# Antibody Fv designs against a DUF177 domain-containing protein

Target, a DUF177 domain-containing protein from unclassified Flavobacteriales: MYSLKLNKENFNKKIKFEISDEFFETYTFDRFENAKLQISLFLERKGVSSNYLLKFKLEGILIDIACDICGDNLDFKINNETEFIVKESTKINNSDDEIIFIDPKQKVIELNQFFYELIYISIPQRITHETSKSECNIEMLRLIEKYKENKKIDTSSWDKLKELKID

Starting Fv, numbered sequentially along each chain: VH: QVQLVQSGAEVKKPGASVKVSCKASGYISRFYTLHWVRQAPGQRLEWMGWILLYYGGTRYSQKFQDRVTITRDTSTTTAYMELSSLRSEDTAVYYCALKNATYSYTTLDIWGQGTMVTVSS VL: DIVMTQSPDSLAVSLGERATINCKSSQSLLDKNVDLNYLAWYQQKPGQPPNLLIYWASYRYSGVPDRFSGSGSGTDFTLTISSLQAEDVAVYYCHQNYSPPETFGGGTKVEIK

Computed backbone of the complex, before any changes:
Amino acid sequence: MYSLKLNKENFNKKIKFEISDEFFETYTFDRFENAKLQISLFLERKGVSSNYLLKFKLEGILIDIACDICGDNLDFKINNETEFIVKESTKINNSDDEIIFIDPKQKVIELNQFFYELIYISIPQRITHETSKSECNIEMLRLIEKYKENKKIDTSSWDKLKELKID
Amino acid sequence: QVQLVQSGAEVKKPGASVKVSCKASGYISRFYTLHWVRQAPGQRLEWMGWILLYYGGTRYSQKFQDRVTITRDTSTTTAYMELSSLRSEDTAVYYCALKNATYSYTTLDIWGQGTMVTVSS
Amino acid sequence: DIVMTQSPDSLAVSLGERATINCKSSQSLLDKNVDLNYLAWYQQKPGQPPNLLIYWASYRYSGVPDRFSGSGSGTDFTLTISSLQAEDVAVYYCHQNYSPPETFGGGTKVEIK
Repeated sequence: MYSLKLNKENFNKKIKFEISDEFFETYTFDRFENAKLQISLFLERKGVSSNYLLKFKLEGILIDIACDICGDNLDFKINNETEFIVKESTKINNSDDEIIFIDPKQKVIELNQFFYELIYISIPQRITHETSKSECNIEMLRLIEKYKENKKIDTSSWDKLKELKID
Repeated sequence: QVQLVQSGAEVKKPGASVKVSCKASGYISRFYTLHWVRQAPGQRLEWMGWILLYYGGTRYSQKFQDRVTITRDTSTTTAYMELSSLRSEDTAVYYCALKNATYSYTTLDIWGQGTMVTVSS
Repeated sequence: DIVMTQSPDSLAVSLGERATINCKSSQSLLDKNVDLNYLAWYQQKPGQPPNLLIYWASYRYSGVPDRFSGSGSGTDFTLTISSLQAEDVAVYYCHQNYSPPETFGGGTKVEIK
């Protein structure tokens, strides 16, 4: 699975992790079955203390996810960022969700659950063709058009719908 | 500091279901996973699955996937493991255990006391 | 699935003598990115849950006596009890968390000779 050693070789540079199919076999999501995701890390020292800043950046695409309007599959682009303070400690400490505590002897961070959380929070509650900058099933759109009785669906109407926030 | 306390022993008939509880005392980071591991008499430990206590995401061993359901109640910091369609070979001690991802080692360091489930006809 | 094979199945050792338990995995447990093996050792006494002894193949968990040591890498691992004490009578299990499903060895029962 994924881990990071806090050594000279990993400071102040971008470290990329491709999120494998094996990761999704372990950390499952019910909103999609396939994805092409990359998480980049950037690790930096904070001052002279045993404190570090670890930045995460998620980029990628969820594949074959069902549109919440028409039910047909779409591909959805996701991006997100998060960061944590990393502190060295010889004591087991589970009292702060914003701090990653590491053993000073090994200086290793297990990344899997941080990757899971970042992906999890990056999936909007509602996903549609408009939010993915694609188009819904034409059959479904034609059915909606018929219910509206003589209302027309043109490109300007769809451009306005693309501006709607979906959260 | 964190302790896991499990529900009491159960005797069940084949075809029934059992639901074992595991209550965590103390603070639990959102990055803890709670695992269920069973041990039949005289046999090795067998991993069944885990739950993210905070987010509720689950992972099941393929052997148990059709019969096991792991849930949690965040208000009481309690996890539950339900095993359905019980057979005599499901007679075992069922353990819950915690894995903490916010400290540098990731293994099962906190265990519940175990719950004996006996399945007899 | 990663198969974990322990040997011997049982071991009788005189008080104060060394006990050696072997564990083999069907696949490497080495994470080359951090140079660590995802192998743990547990002690289990009758009627009790397992207790963590060793993590990352060779690191003693907090409170574990220094007579317990782990070694090995890749597929071959060893737990050593340098001077067996009466309270060390137990079954010992190796465990991998490199790849799901997490799997345990068959156990090694350690007894006083």

All structures and binding effects were computational predictions, not experimental measurements.

## 1. VH p.Phe31Met + p.Tyr32Ser + VL p.Pro100Tyr

In CDR-H1, Phe31 lay against target Phe84, Gln113, Phe114 and Glu117, and Tyr32 hydrogen-bonded to target Asn94. VL Pro100 touched target Thr26. The design was predicted to bind worse than the start and was dropped. No reliable pose emerged to explain why.

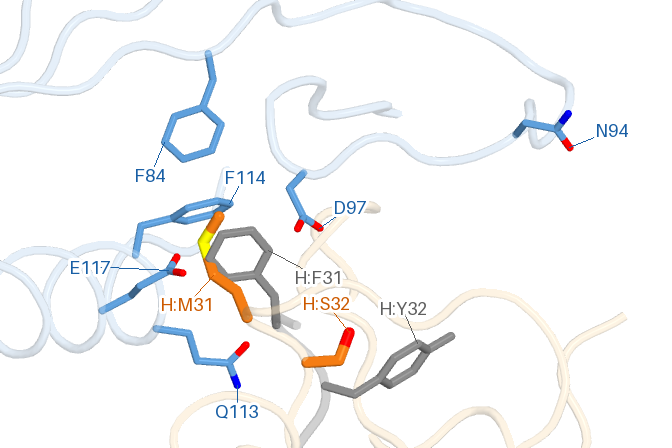
VH p.Phe31Met + p.Tyr32Ser near target Asn94 and Phe114, with old side chains gray, new ones orange and target residues blue. Each close-up shows one of several predicted models, with close polar atoms joined by dashes; the text goes by what most predictions agree on, which may be fewer bonds.

## 2. VH p.Arg30Tyr + VL p.Trp56Leu

VH Arg30 formed salt bridges with target Asp97 and Glu117, while VL Trp56 rested on target Gln106. This pair was computed to be strongly unfavorable. The pose was uncertain, but removing a positive charge beside two carboxylates was a plausible cost.

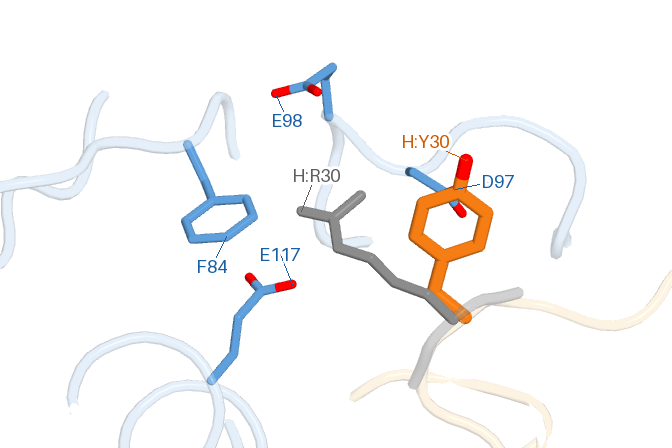
VH p.Arg30Tyr, overlaid on the earlier pose, near target Asp97 and Glu117.

## 3. VH p.Phe31His + p.Thr102Val + p.Tyr103Thr

Besides Phe31, these substitutions reached CDR-H3, where Thr102 paired with the backbone of target Phe101 and Tyr103 contacted target Ser89, Ile92, Phe101 and Asp103. The combination scored above the start and became the working design.

His31 still met target Phe84 and added hydrogen bonds to target Glu117 and the Asp97 backbone. Val102 settled against target Ile100 and Phe114, while Thr103 made little contact. A polar ring and a small hydrophobe probably suited this mixed surface, though neither was tested alone.

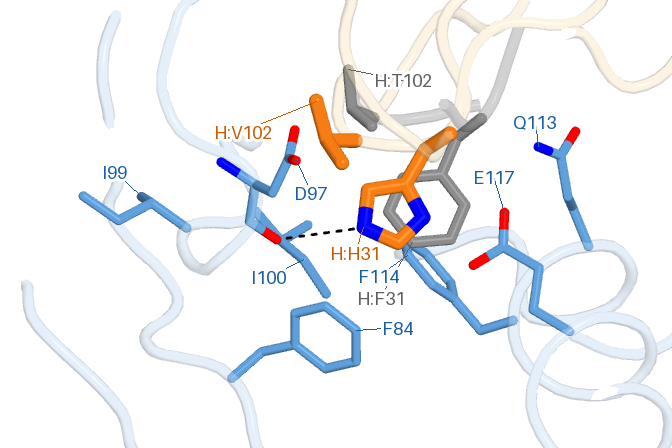
VH p.Phe31His + p.Thr102Val near target Phe84, Asp97, Ile100, Phe114 and Glu117.

## 4. VH p.Trp50Val + p.Gly57Tyr

In CDR-H2, Trp50 packed against target Tyr27 and Gly57 only grazed target Tyr116. Predicted binding fell far below the working design. Without a dependable pose, losing the large indole was only a possible cause.

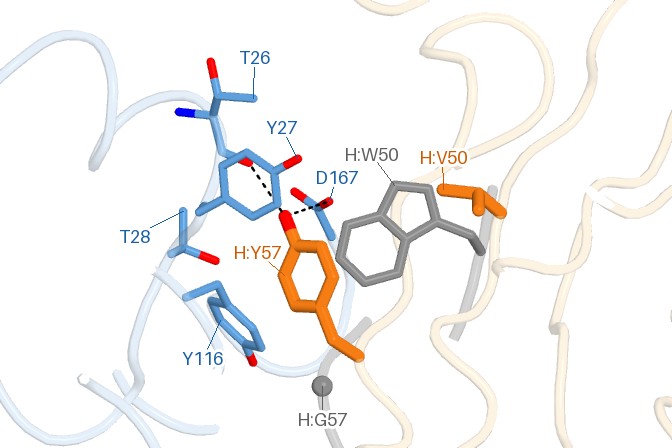
VH p.Trp50Val + p.Gly57Tyr near target Tyr27 and Tyr116.

## 5. VH p.Tyr27Met + p.Tyr55Pro + p.Val102Tyr

VH Tyr27 hydrogen-bonded to target Asp97, Tyr55 lay along target Glu117 and Tyr120, and Val102 met target Ile100 and Phe114. Together, the substitutions were predicted to diminish binding.

Met27 lost the hydrogen bond and Pro55 left target Glu117. Tyr102 reached target Phe84 and Glu117 while His31 lost Phe84, suggesting that the two rings competed for space.

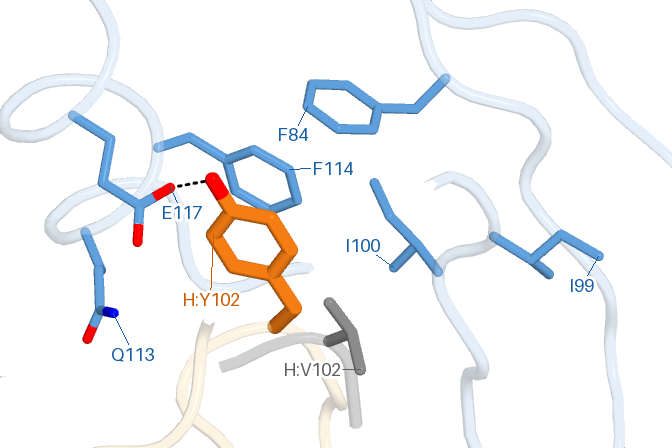
VH p.Val102Tyr near target Phe84, Phe114 and Glu117.

## 6. VH p.Thr33Asn + p.Leu52Met

Thr33 scarcely reached target Gln113, and Leu52 touched target Tyr116. The pair was computed to be favorable and joined the working design.

Asn33 hydrogen-bonded to target Gln113, and Met52 spanned target Tyr27 and Tyr116. The extra reach of the amide and the flexible thioether may both have helped.

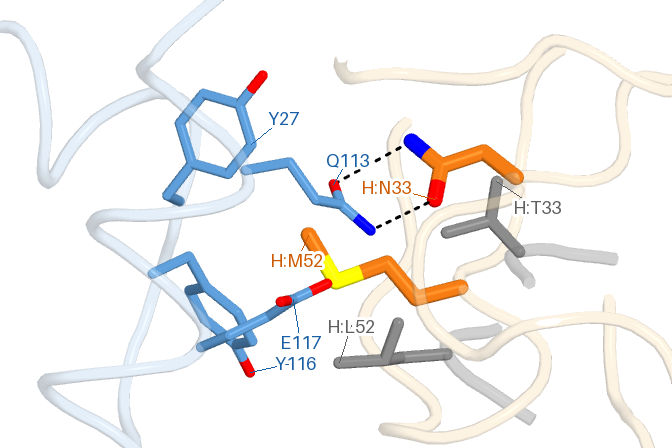
VH p.Thr33Asn + p.Leu52Met near target Tyr27, Gln113 and Tyr116.

## 7. VH p.Ser29Lys + p.Tyr105Trp

Ser29 hydrogen-bonded to target Asp97 and the loop backbone at Asn94 and Asp96. Tyr105 contacted target Ile92 and Asp103. The design was predicted to bind much worse.

Lys29 found backbone partners but lost the bond to target Asp97, as VH Arg30 lost its salt bridge there. Trp105 touched target Thr90 and Ile92. Lysine was perhaps too long for serine's close network, despite the acidic surroundings.

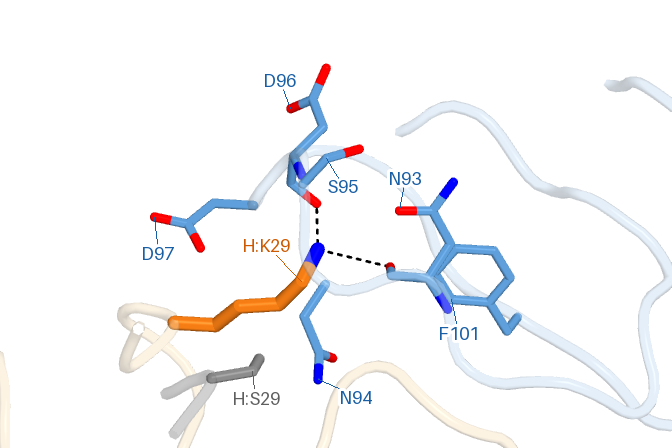
VH p.Ser29Lys beside target Asn94, Asp96 and Asp97.

## 8. VH p.Tyr32Asp + VL p.Trp56Leu

VH Tyr32 packed against and hydrogen-bonded to target Asn94, and VL Trp56 covered target Gln106 and Val108. The result scored below the working design.

Asp32 bonded to target Ser95 instead, and Leu56 kept only Gln106. Reduced aromatic coverage, or added negative charge near an acidic loop, could have been responsible.

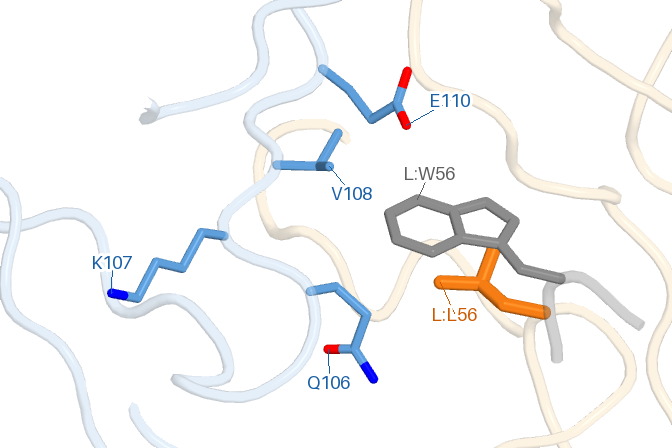
VL p.Trp56Leu near target Gln106 and Val108.

## 9. VH p.His31Phe + VL p.Val34Gly

VH His31 bonded to target Asp97 and Glu117, while VL Val34 in CDR-L1 touched target Ser3, Leu4 and Val108. These substitutions were predicted to be highly damaging.

Phe31 retained hydrophobic packing but could not replace the imidazole's hydrogen bonds, and Gly34 made no lasting contact. Either loss may have mattered.

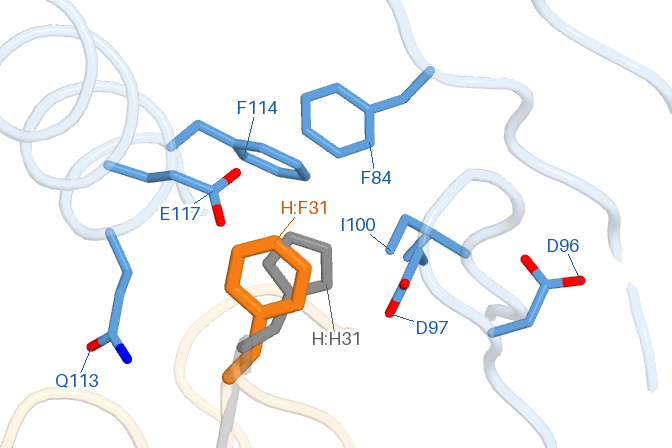
VH p.His31Phe near target Phe84, Asp97, Phe114 and Glu117.

## 10. VH p.His31Val + p.Tyr55Arg

Here His31, with its bonds to target Asp97 and Glu117, was changed alongside Tyr55, which covered target Tyr116, Glu117 and Tyr120. Computed binding was far poorer than for the working design.

Val31 only brushed target Ile100 and Gln113, and Arg55 kept just Tyr120, forming no salt bridge with Glu117. Both rings apparently supplied contact that their replacements could not.

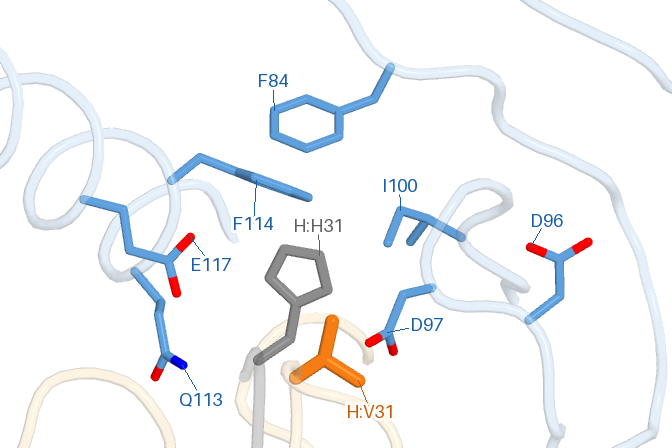
VH p.His31Val near target Asp97, Ile100, Gln113 and Glu117.

## 11. VH p.Tyr32Asn + p.Tyr105Glu + p.Thr106Gly

Tyr32 engaged target Asn94, Tyr105 lay against target Ile92 and Asp103, and Thr106 touched target Glu110. The set was computed to be unfavorable.

Asn32 and Gly106 had no persistent partners. Glu105 sat close to target Glu110, where like charges probably repelled.

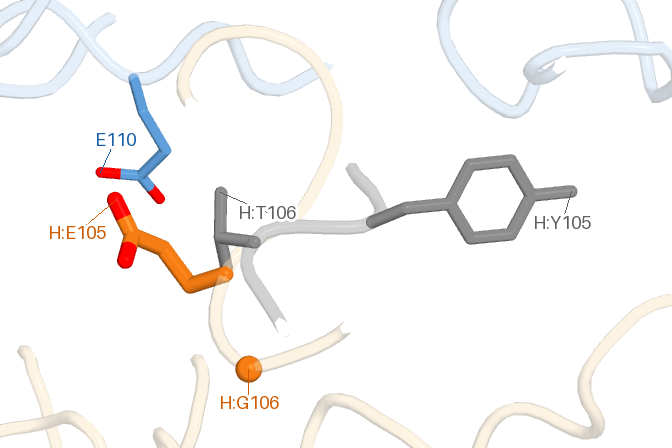
VH p.Tyr105Glu + p.Thr106Gly near target Glu110, with the old binder overlaid on the new pose.

## 12. VH p.Arg30Lys + p.Gly57Phe

Arg30 formed salt bridges with target Asp97 and Glu98, whereas Gly57 had no stable contact. The pair was predicted to boost binding and was carried into the working design.

Lys30 lost the salt bridges but hydrogen-bonded through its backbone to target Asp97 and Gln113. Phe57 packed against target Tyr27, Thr28 and Tyr116, a plausible source of the gain. Design 4's similar ring had differed by a hydroxyl and lacked VH Trp50 alongside it.

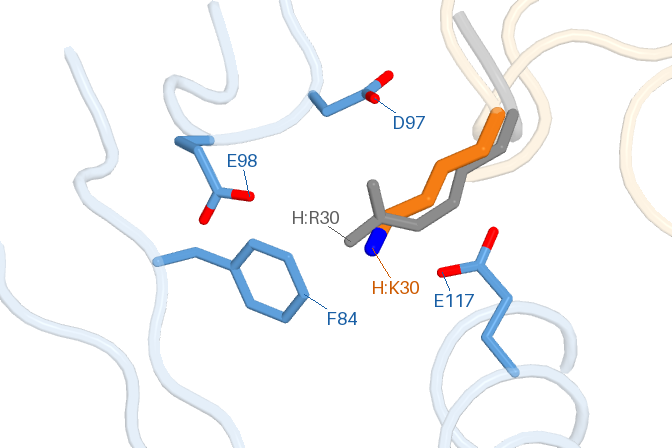
VH p.Arg30Lys near target Asp97, Glu98 and Glu117.

## 13. VH p.Tyr55Trp + VL p.Tyr55Phe

VH Tyr55 covered target Tyr116, Glu117 and Tyr120, and the framework residue VL Tyr55 hydrogen-bonded to target Asp103. This design was predicted to bind worse.

VH Trp55 added target Ile121 and a bond to Glu117, but VL Phe55, lacking the hydroxyl, lost its partner. VH Ser29 also lost its bond to target Asp97. These losses may have outweighed the larger ring's gains.

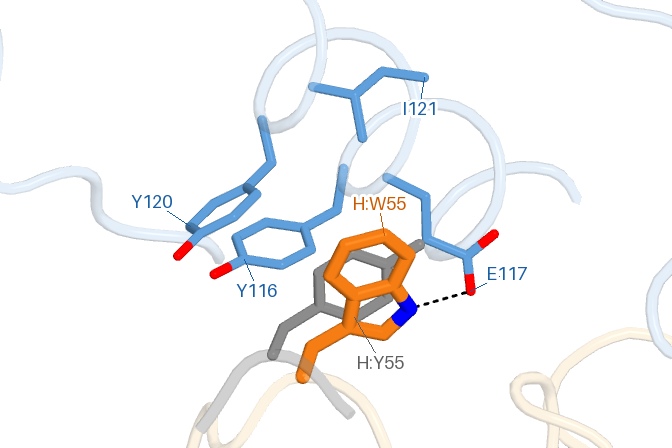
VH p.Tyr55Trp beside target Tyr116, Glu117, Tyr120 and Ile121.

## 14. VH p.Ser29Lys + VL p.Leu36Phe

VH Ser29 held its network along target Asn94 to Asp97, and VL Leu36 touched target Gln106 and Val108. The combination scored far below the working design.

Lys29 merely packed against target Asn94, and Phe36 kept only Val108. As in design 7, disturbing the serine's hydrogen bonds was a likely cost.

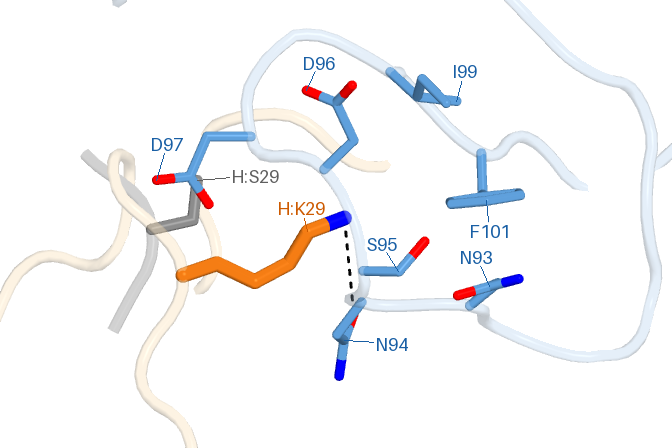
VH p.Ser29Lys beside target Asn94, Ser95, Asp96 and Asp97.

## The final design and the target's preferences

Design 12 was best overall, with a confidently modelled interface and far better predicted binding than the start. It carried VH p.Arg30Lys + p.Phe31His + p.Thr33Asn + p.Leu52Met + p.Gly57Phe + p.Thr102Val + p.Tyr103Thr, with VL unchanged.

Final sequence: VH: QVQLVQSGAEVKKPGASVKVSCKASGYISKHYNLHWVRQAPGQRLEWMGWIMLYYGFTRYSQKFQDRVTITRDTSTTTAYMELSSLRSEDTAVYYCALKNAVTSYTTLDIWGQGTMVTVSS VL: DIVMTQSPDSLAVSLGERATINCKSSQSLLDKNVDLNYLAWYQQKPGQPPNLLIYWASYRYSGVPDRFSGSGSGTDFTLTISSLQAEDVAVYYCHQNYSPPETFGGGTKVEIK

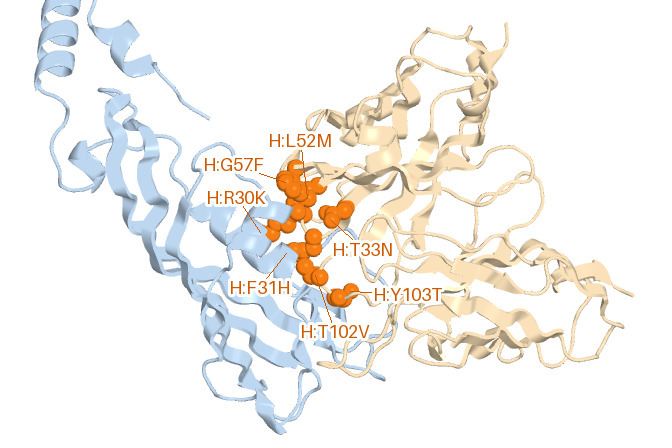
The final complex, with the target pale blue, the binder pale orange and side chains differing from the start as orange spheres.

Because substitutions always came in groups, individual preferences remained inferences. Along the target's Asn94 to Asp97 loop, the predictions favored hydrogen bonding from a small VH Ser29 and from VH Tyr27, with Tyr32 and a basic residue at 30 alongside. Around target Phe84, Ile100, Phe114 and Glu117, they favored a polar ring at VH 31 and a compact hydrophobe at VH 102.

The target's Gln113 to Tyr120 helix and nearby Tyr27 suited an amide at VH 33, methionine at 52 and aromatics at 55 and 57, with Trp50 retained. In VL, the predictions favored keeping Val34, Leu36 and Trp56 around target Val108, and Tyr55's hydroxyl for target Asp103.

Designs fared worse in the predictions when they included lysine at VH 29, a nonpolar residue in place of VH His31, smaller replacements for VH Tyr32, tyrosine at VH 102, or an acid facing target Glu110.